Antibody Fv design against a Rickettsiales DUF2007 domain-containing protein

Target, a DUF2007 domain-containing protein from unclassified Rickettsiales (possibly a single domain of it): MKILVKTNELIFLSWVKHQLNQNDINFLVFDEFISSTEGNINAFPVRVLVSENDYEKAKKLITRKESTEN

Starting antibody Fv, with heavy-chain and light-chain variable domains: VH: EVQLVESGGGLVQPGGSLRLSCAASGYTFTDYFMHWVRQAPGKGLEWVGMILPYPGLTRFNPNFKDRFTISADTSKNTAYLQMNSLRAEDTAVYYCATGGGPGFYLDYWGQGTLVTVSS VL: DIQMTQSPSSLSASVGDRVTITCKSSQSLYYSNTGKNALAWYQQKPGKAPKLLIYWASSLESGVPSRFSGSGSGTDFTLTISSLQPEDFATYYCQQGLTLPLTFGQGTKVEIK

A model of the two together, with the target as the first chain:
């Protein structure tokens, strides 16, 4: 599993999950519960992990304009 | 072709309310953020807030948090800006703009709709 | 909040001139997830919406003429127009996309000399 993104911005996290789900890419989310429930959002960033096999596809998906390179 | 069309602007008295609409077409509405950005006459750009249309999460510039709300109707591909307790300083052209991904850059913009708050 | 300061506020230039606009942020715009700086440049003509020119500090948006280029990193960024054309007389804005709220520079008006 490789880290795709680290973020404490929940609206961006929600967008990433949406993109991965819409493209049938399995992912894991670490520390989401801790970050969302502490009241102080300065905890460790939430991490989204994908398989090594899916990493390049997932990366292109969430950075689409940068993936226009052939 | 991506198109964003704002509507609902007009003249309103201080303390009044107005709802702006942003009709989106040419892309998957739920896949991208929708932002509202305003520009007072002769002034620069000010970010008002954003929504991710599904599941409906919002973020606001703190200057507007308690007076403005943002919503979306995914069945109509339309985002809304509800403005309450309007003040003269809210007079501006209001744009919707869409984008996605990290960096929050704004790929496509509507033509804008003018809101005038005048006694 | 990240403050964005553009320089100059306005400039006068002739067709064919090389134009340089700078943008300074109050903190680094480096984004570790991409290894790039979260800075965009927009062009706005009177009565029109802004148009995206540059994203990630130096990436040219599709359909934007190659005379536009962006550079810089950290807190200091530059938009360059290598040979100013009549359609380039406009106001230019930088925008940081690292943190919410999103913030813009105050704008740089490029006028006919």
């Amino acid at each position: 599993m490789k880290i795709l993104v680290k973020t404490n911005e929940l609206i961006f996290l929600s967008w990433v999950k949406h993109q991965l789900n819409q493209n049938d890419i399995n992912f894991l989310v670490f520390d989401e519960f801790i970050s969302s429930t502490e009241g102080n959002i300065n905890a460790f960033p939430v991490r989204v992990l994908v398989s090594e096999n899916d990493y390049e596809k997932a990366k292109k998906l969430i950075t689409r304009k940068e993936s226009t390179e052939n | 072709e991506v198109q964003l069309v704002e509507s609902g602007g007009g003249l309103v008295q201080p303390g009044g309310s107005l709802r702006l609409s942003c009709a989106a077409s040419g892309y998957t509405f739920t896949d991208y953020f929708m932002h509202w950005v305003r520009q007072a006459p002769g002034k620069g750009l000010e970010w008002v807030g954003m929504i991710l249309p599904y599941p409906g999460l919002t973020r606001f510039n703190p200057n507007f948090k308690d007076r403005f709300t943002i919503s979306a109707d995914t069945s109509k591909n339309t985002a809304y800006l509800q403005m309450n307790s309007l003040r003269a300083e809210d007079t501006a052209v209001y744009y919707c703009a869409t984008g996605g991904g990290p960096g929050f850059y704004l790929d496509y913009w509507g033509q804008g709709t003018l809101v005038t708050v005048s006694s | 909040d990240i403050q964005m300061t553009q320089s100059p506020s306005s400039l006068s230039a002739s067709v064919g001139d090389r134009v340089t606009i700078t943008c300074k942020s109050s903190q680094s715009l480096y984004y570790s997830n991409t290894g790039k700086n979260a800075l965009a440049w927009y062009q706005q003509k009177p009565g029109k919406a802004p148009k995206l020119l540059i994203y990630w500090a130096s990436s040219l948006e599709s359909g934007v003429p190659s005379r536009f280029s962006g550079s810089g990193s950290g807190t200091d960024f530059t938009l360059t127009i290598s040979s100013l054309q009549p359609e380039d007389f406009a106001t230019y804005y930088c925008q940081q996309g690292l943190t919410l709220p999103l913030t813009f520079g105050q704008g740089t008006k490029v006028e006919i000399k």

The site centers on a target helix bearing Ile11, Phe12, Ser14, Trp15 and His18, with Glu9 in the loop just before it. In the starting design, heavy-chain Phe33, Met50, Leu52 and Leu57 gather around Ile11. Heavy-chain Thr30 and Asp31 hydrogen-bond to His18, and heavy-chain Arg59 forms a salt bridge with Glu9. CDR-H3 and the light chain meet the target's charged tail at Lys65 and Glu66, while light-chain Asn33 reaches a strand at Val5 and Lys6.

All structures and binding outcomes here come from computation, not measurement. Residues are numbered sequentially along each chain, without an antibody numbering scheme. Each round is compared with the reference, the best design up to that point.

1. Heavy-chain I51L/P55S leaves predicted binding essentially unchanged. Both positions are in CDR-H2, where Ile51 only grazes target Ile11 and Pro55 only grazes target Ser14. Leucine and serine remain just as peripheral. Heavy-chain Tyr54 comes to rest against target His18, while backbone hydrogen bonds are lost from heavy-chain Thr30 to His18 and from light-chain Asn33 to target Lys59. These small shifts may offset one another, and neither swap is kept.

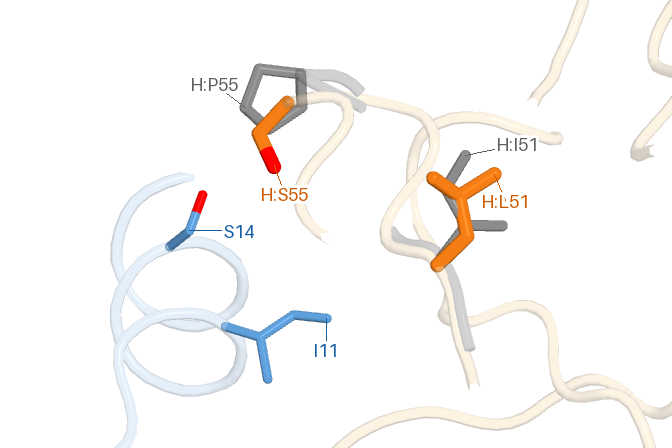
Heavy-chain I51L/P55S beside target Ile11 and Ser14, with old side chains in gray, new ones in orange and target residues in blue. Dashes in these pictures mark polar contacts in a single prediction; the text goes by what most predictions agree on, which may be fewer bonds.

2. Heavy-chain I51R is predicted to diminish binding sharply. The variant cannot be placed reliably on the target, and the loss of the faint contact with target Ile11 hardly explains that. Since leucine is tolerated here in round 1, the position probably needs a hydrophobic side chain to support CDR-H2 from within, a job poorly suited to a long, charged arginine. Ile51 stays.

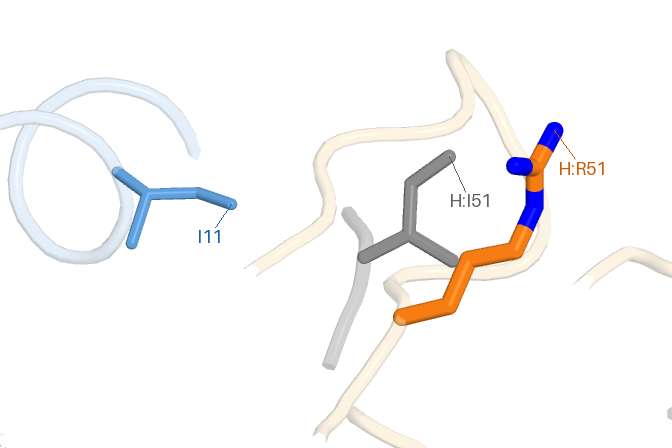
Heavy-chain I51R near target Ile11.

3. With heavy-chain F104N/light-chain N33H, predicted affinity falls steeply. In the reference, Phe104 of CDR-H3 makes only glancing contact with target Phe12, whereas Asn33 of CDR-L1 lies against target Val5 and hydrogen-bonds to the backbone of Lys6. The variant has no dependable binding pose. Removing the phenyl ring could unsettle CDR-H3, and histidine may not reproduce the amide's fit along the strand, but the two effects cannot be separated. Both swaps are dropped.

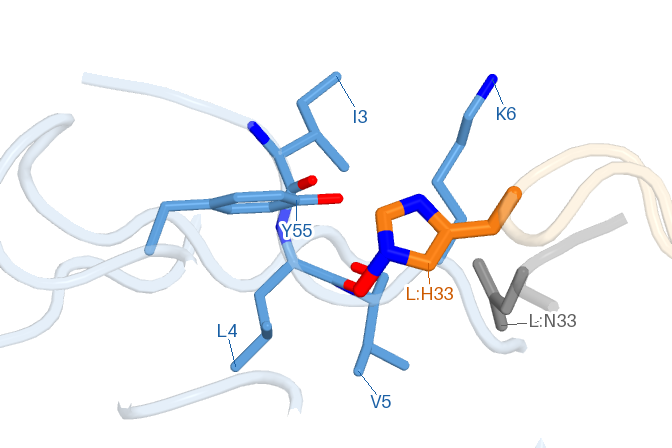
Light-chain N33H with target Ile3, Leu4, Val5, Lys6 and Tyr55.

4. Heavy-chain F33W is expected to reduce affinity greatly. Phe33, in CDR-H1, sits against both Ile11 and Trp15 on the hydrophobic face of the target helix. With tryptophan, the position of the antibody on the target becomes uncertain. The larger indole, which also brings a polar NH, may not suit a space that a plain phenyl ring already fills. The reference keeps Phe33.

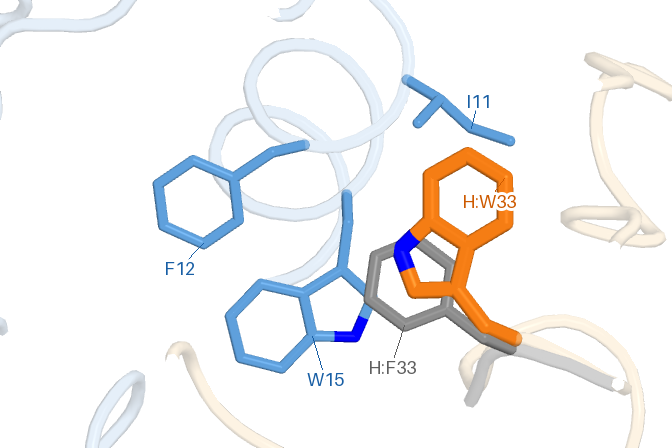
Heavy-chain F33W, laid onto the earlier design's pose, with target Ile11, Phe12 and Trp15.

5. Predicted binding is much reduced by heavy-chain G101W. Gly101, in CDR-H3, passes close to target Phe12, Trp15 and Ile62 with little actual contact. Such hydrophobic neighbors might seem to invite an aromatic side chain, yet the variant yields no trustworthy pose. There may be no room for a side chain, or the loop may need a backbone shape that glycine adopts most easily. The swap is discarded.

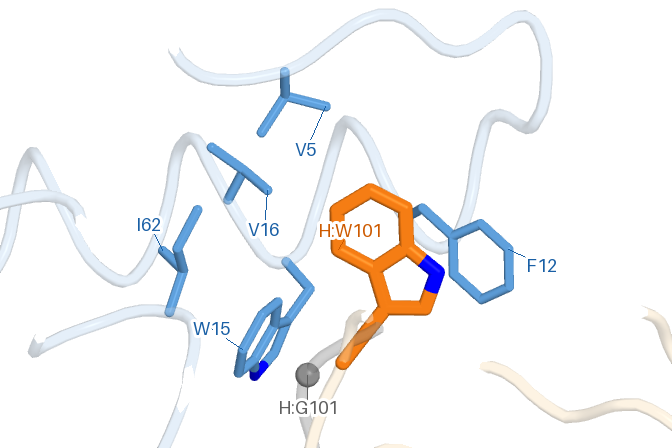
Heavy-chain G101W among target Val5, Phe12, Trp15, Val16 and Ile62.

6. Heavy-chain P55D is expected to enhance affinity. Where proline merely brushes target Ser14, aspartate forms a hydrogen bond with it, and a short carboxylate is a natural acceptor for a serine hydroxyl. Heavy-chain Tyr54 also settles against target His18, while heavy-chain Arg59 loses its close packing with Glu9. The Tyr54 contact appears in round 1 too, without a net gain, so the new hydrogen bond is the likelier source of the benefit. This design becomes the reference.

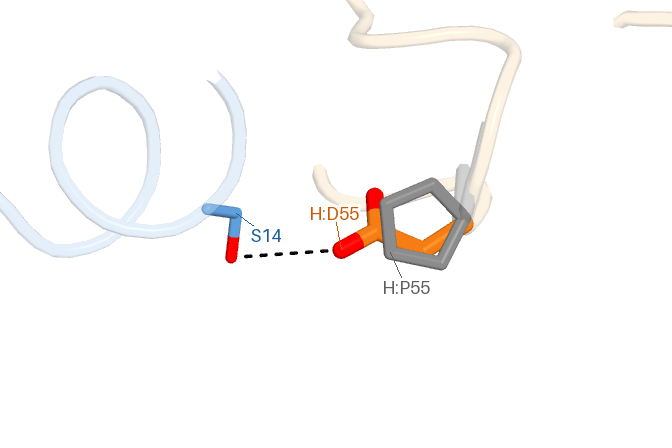
Heavy-chain P55D next to target Ser14.

7. Predicted affinity falls with heavy-chain Y54R. Like the tyrosine it replaces in CDR-H2, arginine lies against target His18, and it adds a hydrogen bond to that residue. Heavy-chain Asp31 and Arg59 gain packing with His18 and Glu9, respectively. However, heavy-chain Thr30 loses its backbone hydrogen bond to His18, and heavy-chain Leu57 parts from target Leu10. A flexible, positive side chain may be a poorer partner for the histidine than a flat aromatic ring, even with an extra hydrogen bond. Tyr54 is retained.

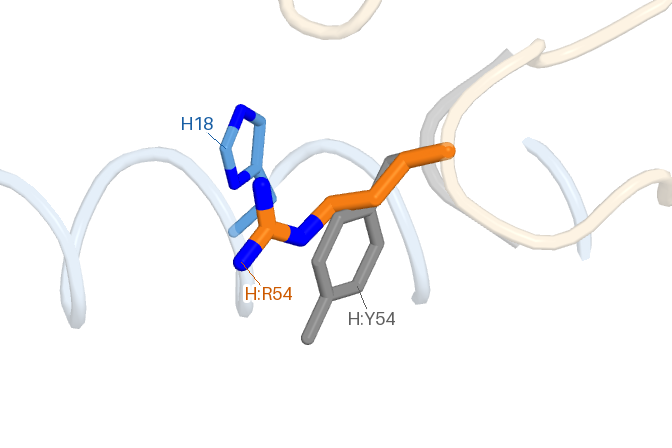
Heavy-chain Y54R at target His18.

8. Heavy-chain Y54K is predicted to diminish binding. Lysine still lies along target His18, and heavy-chain Arg59 regains its packing with Glu9, so the contacts alone do not explain the decline. The losses seen in round 7 do not recur, which points to what the two swaps share: an aromatic ring is exchanged for a flexible cation. The reference is unchanged.

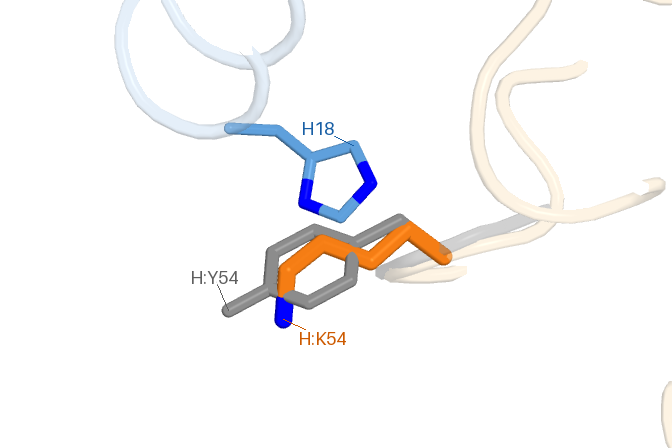
Heavy-chain Y54K alongside target His18.

9. Predicted binding is improved by heavy-chain D107W. In the current reference, Asp107 near the end of CDR-H3 forms a salt bridge with target Arg64. Tryptophan gives that up and lies against target Lys65, which light-chain Glu61 now also presses against. Light-chain Tyr55 loses its packing with Lys65, and the heavy-chain Thr30 bond to His18 disappears. An indole offers a broad surface to the long side chains of lysine and arginine, which may be worth more than a salt bridge to a probably mobile tail. The new reference carries Asp55 and Trp107.

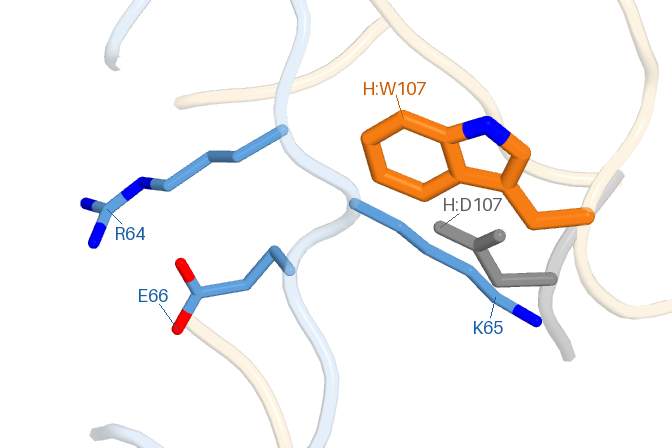
Heavy-chain D107W with target Arg64, Lys65 and Glu66.

10. Heavy-chain F33H brings a large fall in predicted affinity. The phenyl ring between target Ile11 and Trp15 gives way to a smaller, more polar imidazole, and no reliable complex emerges. Together with round 4, this suggests that aromatic character alone is insufficient, and that the spot calls for the size and fully nonpolar surface of phenylalanine. The swap is not carried forward.

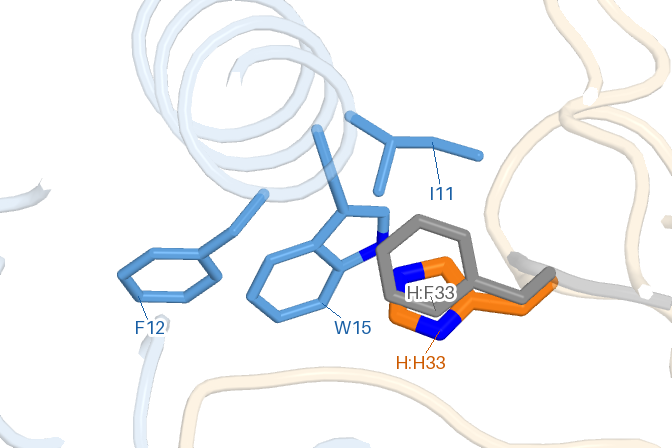
Heavy-chain F33H near target Ile11, Phe12 and Trp15.

11. For heavy-chain G101N, predicted binding is strongly reduced. In place of glycine's light contact with target Phe12, Trp15 and Ile62, asparagine rests against Thr63 and hydrogen-bonds to the backbone of Thr63 and Arg64. Light-chain Asn33 gains packing with target Lys6, and heavy-chain Leu57 loses Leu10. These contacts look favorable on balance and do not account for the outcome. As with tryptophan, the cost may lie in fitting any side chain into this part of the loop. Gly101 remains.

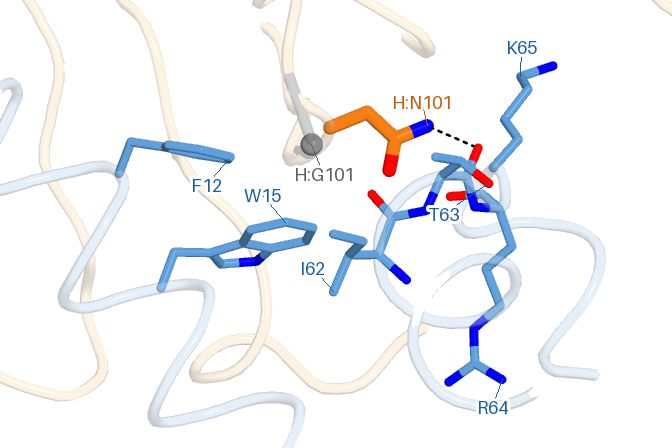
Heavy-chain G101N with target Phe12, Trp15, Ile62, Thr63, Arg64 and Lys65.

12. Heavy-chain Y32L/L52F is predicted to boost binding. Phe52 in CDR-H2 keeps leucine's contacts with target Ile11, Ser14 and Trp15 and extends along the helix to His18. In CDR-H1, Tyr32 lies against target Glu66, but its replacement has no lasting contact with the target. Heavy-chain Thr30 recovers its bond to His18, and heavy-chain Phe104 settles against Glu9 and Ile11. Meanwhile target Lys65 loses its contacts with heavy-chain Trp107 and light-chain Glu61. Fuller coverage of the helix plausibly outweighs these losses at the tail, although neither swap is tested alone. Both enter the reference.

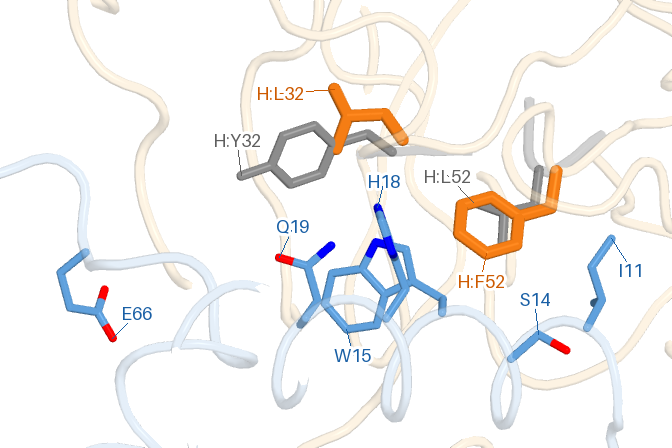
Heavy-chain Y32L/L52F with target Ile11, Ser14, Trp15, His18, Gln19 and Glu66.

13. Predicted binding is about the same after heavy-chain P102G. Pro102 of CDR-H3 sits against target Phe12 and Trp15, whereas glycine only skims them, along with Ile62 and Thr63. Heavy-chain Leu57 loses target Leu10, and heavy-chain Phe104 loses Glu9 and Ile11. In exchange, heavy-chain Trp107 and Tyr108 engage target Lys65, and light-chain Trp56 hydrogen-bonds to the backbone of Thr63. Contact seems to shift from the helix toward the tail with no net gain, so Pro102 stays.

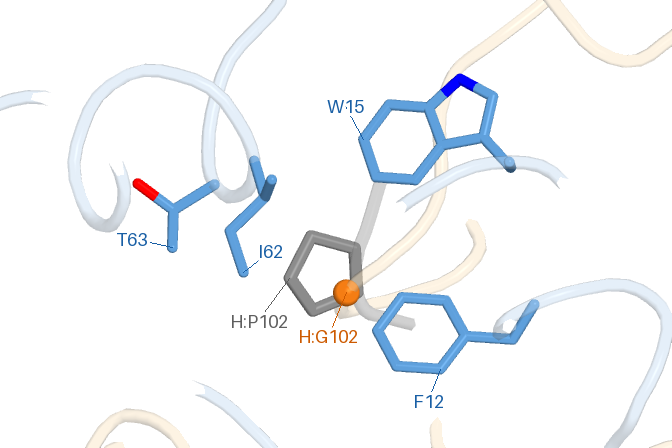
Heavy-chain P102G near target Phe12, Trp15, Ile62 and Thr63.

14. Heavy-chain G101D/light-chain L60N is expected to reduce affinity severely. Asp101 makes only slight contact with target Trp15, Thr63 and Arg64, and it forms no salt bridge with that arginine. In CDR-L2, the backbone hydrogen bond from Leu60 to target Ser67 is lost with asparagine. Heavy-chain Phe104 also leaves Glu9. Rounds 5 and 11 make the loss of Gly101 the main suspect, but the light-chain swap may contribute. Neither is adopted.

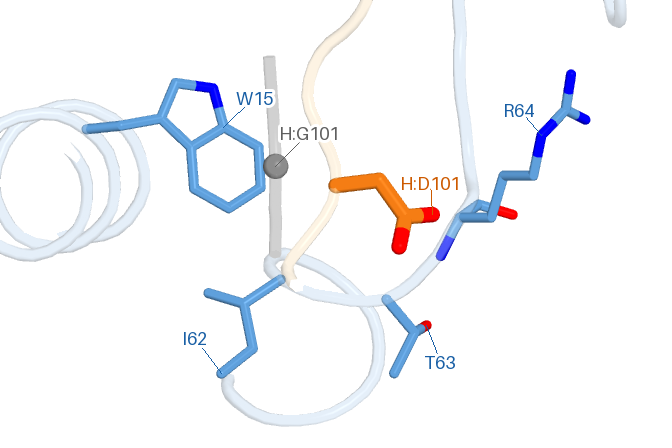
Heavy-chain G101D with target Trp15, Ile62, Thr63 and Arg64.

15. Predicted affinity falls a long way with heavy-chain F52S. Phenylalanine spans target Ile11, Ser14, Trp15 and His18, while serine reaches only Ile11. The small polar side chain probably leaves a gap over the middle of the helix. Because this is a single swap, it shows directly how much the modelled interface depends on position 52. The reference keeps Phe52.

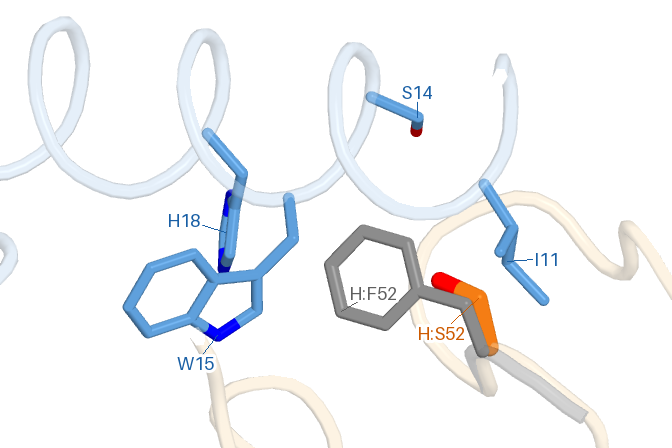
Heavy-chain F52S facing target Ile11, Ser14, Trp15 and His18.

16. Heavy-chain T58N makes no appreciable difference to predicted affinity. Threonine and asparagine at this CDR-H2 position both stay on the fringe of target Ile11, and the other contacts hold. The side chain probably faces away from the interface, where one small polar residue serves as well as the other. Thr58 is left in place.

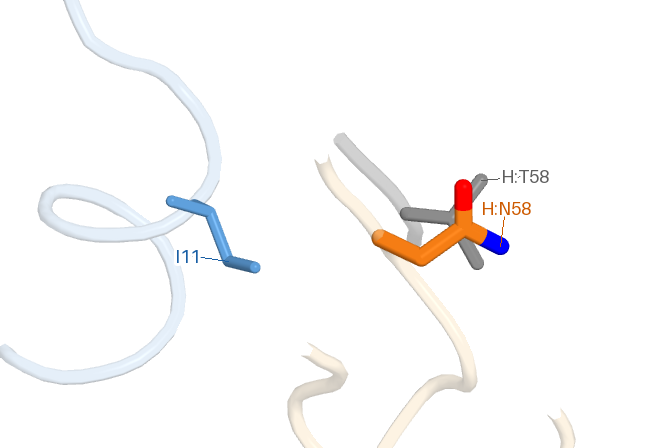
Heavy-chain T58N near target Ile11.

17. With heavy-chain D31A/F52L, predicted binding is reduced. Ala31 in CDR-H1 still hydrogen-bonds through its backbone, to target Trp15 and now Gln19, but cannot make aspartate's side-chain bonds to His18 and Gln22. Leu52 covers Ile11, Ser14 and Trp15 and falls short of His18. In CDR-H3, heavy-chain Pro102 gains target Thr63, Phe104 gains Phe12, and Trp107 moves from Arg64 to Lys65. Light-chain Glu61 loses its salt bridge with Arg64. Both swaps remove contact with His18, a plausible cause of the decline, though their shares are unknown. The reference stands.

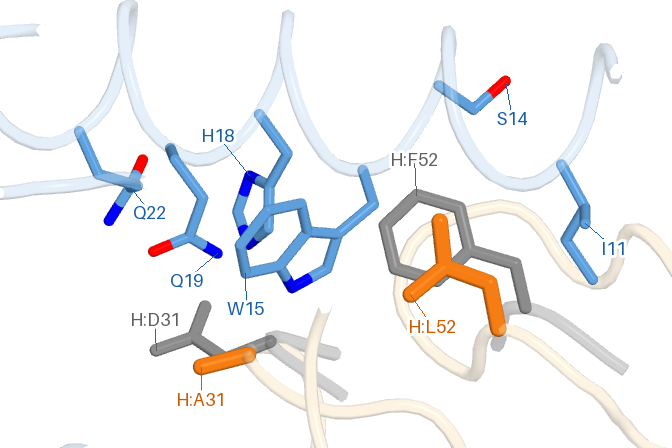
Heavy-chain D31A/F52L with target Ile11, Ser14, Trp15, His18, Gln19 and Gln22.

The best design overall is the reference from round 12, which carries heavy-chain Y32L/L52F/P55D/D107W and the original light chain. Its predicted binding is far better than that of the starting design, and its interface is modelled with confidence.

Final design: VH: EVQLVESGGGLVQPGGSLRLSCAASGYTFTDLFMHWVRQAPGKGLEWVGMIFPYDGLTRFNPNFKDRFTISADTSKNTAYLQMNSLRAEDTAVYYCATGGGPGFYLWYWGQGTLVTVSS VL: DIQMTQSPSSLSASVGDRVTITCKSSQSLYYSNTGKNALAWYQQKPGKAPKLLIYWASSLESGVPSRFSGSGSGTDFTLTISSLQPEDFATYYCQQGLTLPLTFGQGTKVEIK

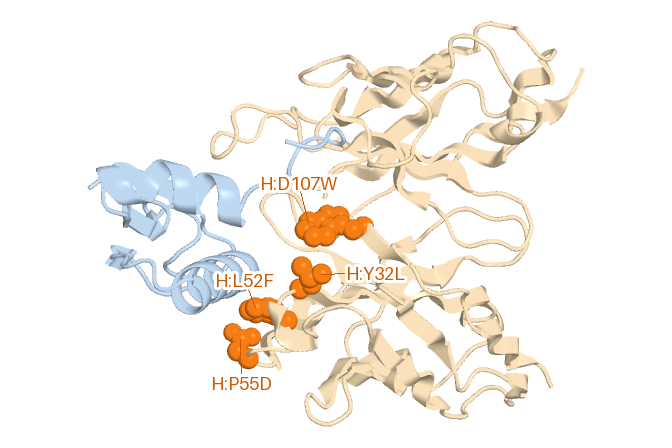
The whole final complex, with the target in pale blue, the binder in pale orange and the side chains that differ from the start as orange spheres.

The predictions favor a binder that covers the target helix from Ile11 to His18 with well-fitted nonpolar side chains. Heavy-chain position 33 wants phenylalanine against Ile11 and Trp15, and position 52 does best in the designs with phenylalanine, which reaches His18. Heavy-chain Met50, Leu57 and Phe104 complete the surroundings of Ile11, and Tyr54 supplies an aromatic partner for His18. At the rim, the favored design uses short acidic side chains, heavy-chain Asp55 for Ser14 and Asp31 for His18 and Gln22, and pairs heavy-chain Arg59 with Glu9.

At the target's tail, the predictions prefer tryptophan to aspartate at heavy-chain 107, where it finally rests against Arg64. Light-chain Glu61 and Lys36 provide salt bridges to Arg64 and Glu66, and light-chain Asn33 holds the strand at Val5 and Lys6. Heavy-chain 58 and 102 tolerate the alternatives tried.

The changes to avoid, by these predictions, are replacing heavy-chain Gly101, putting tryptophan or histidine at heavy-chain 33, shrinking heavy-chain 52 to serine, placing arginine at heavy-chain 51 or a positive side chain at 54, and combining heavy-chain F104N with light-chain N33H.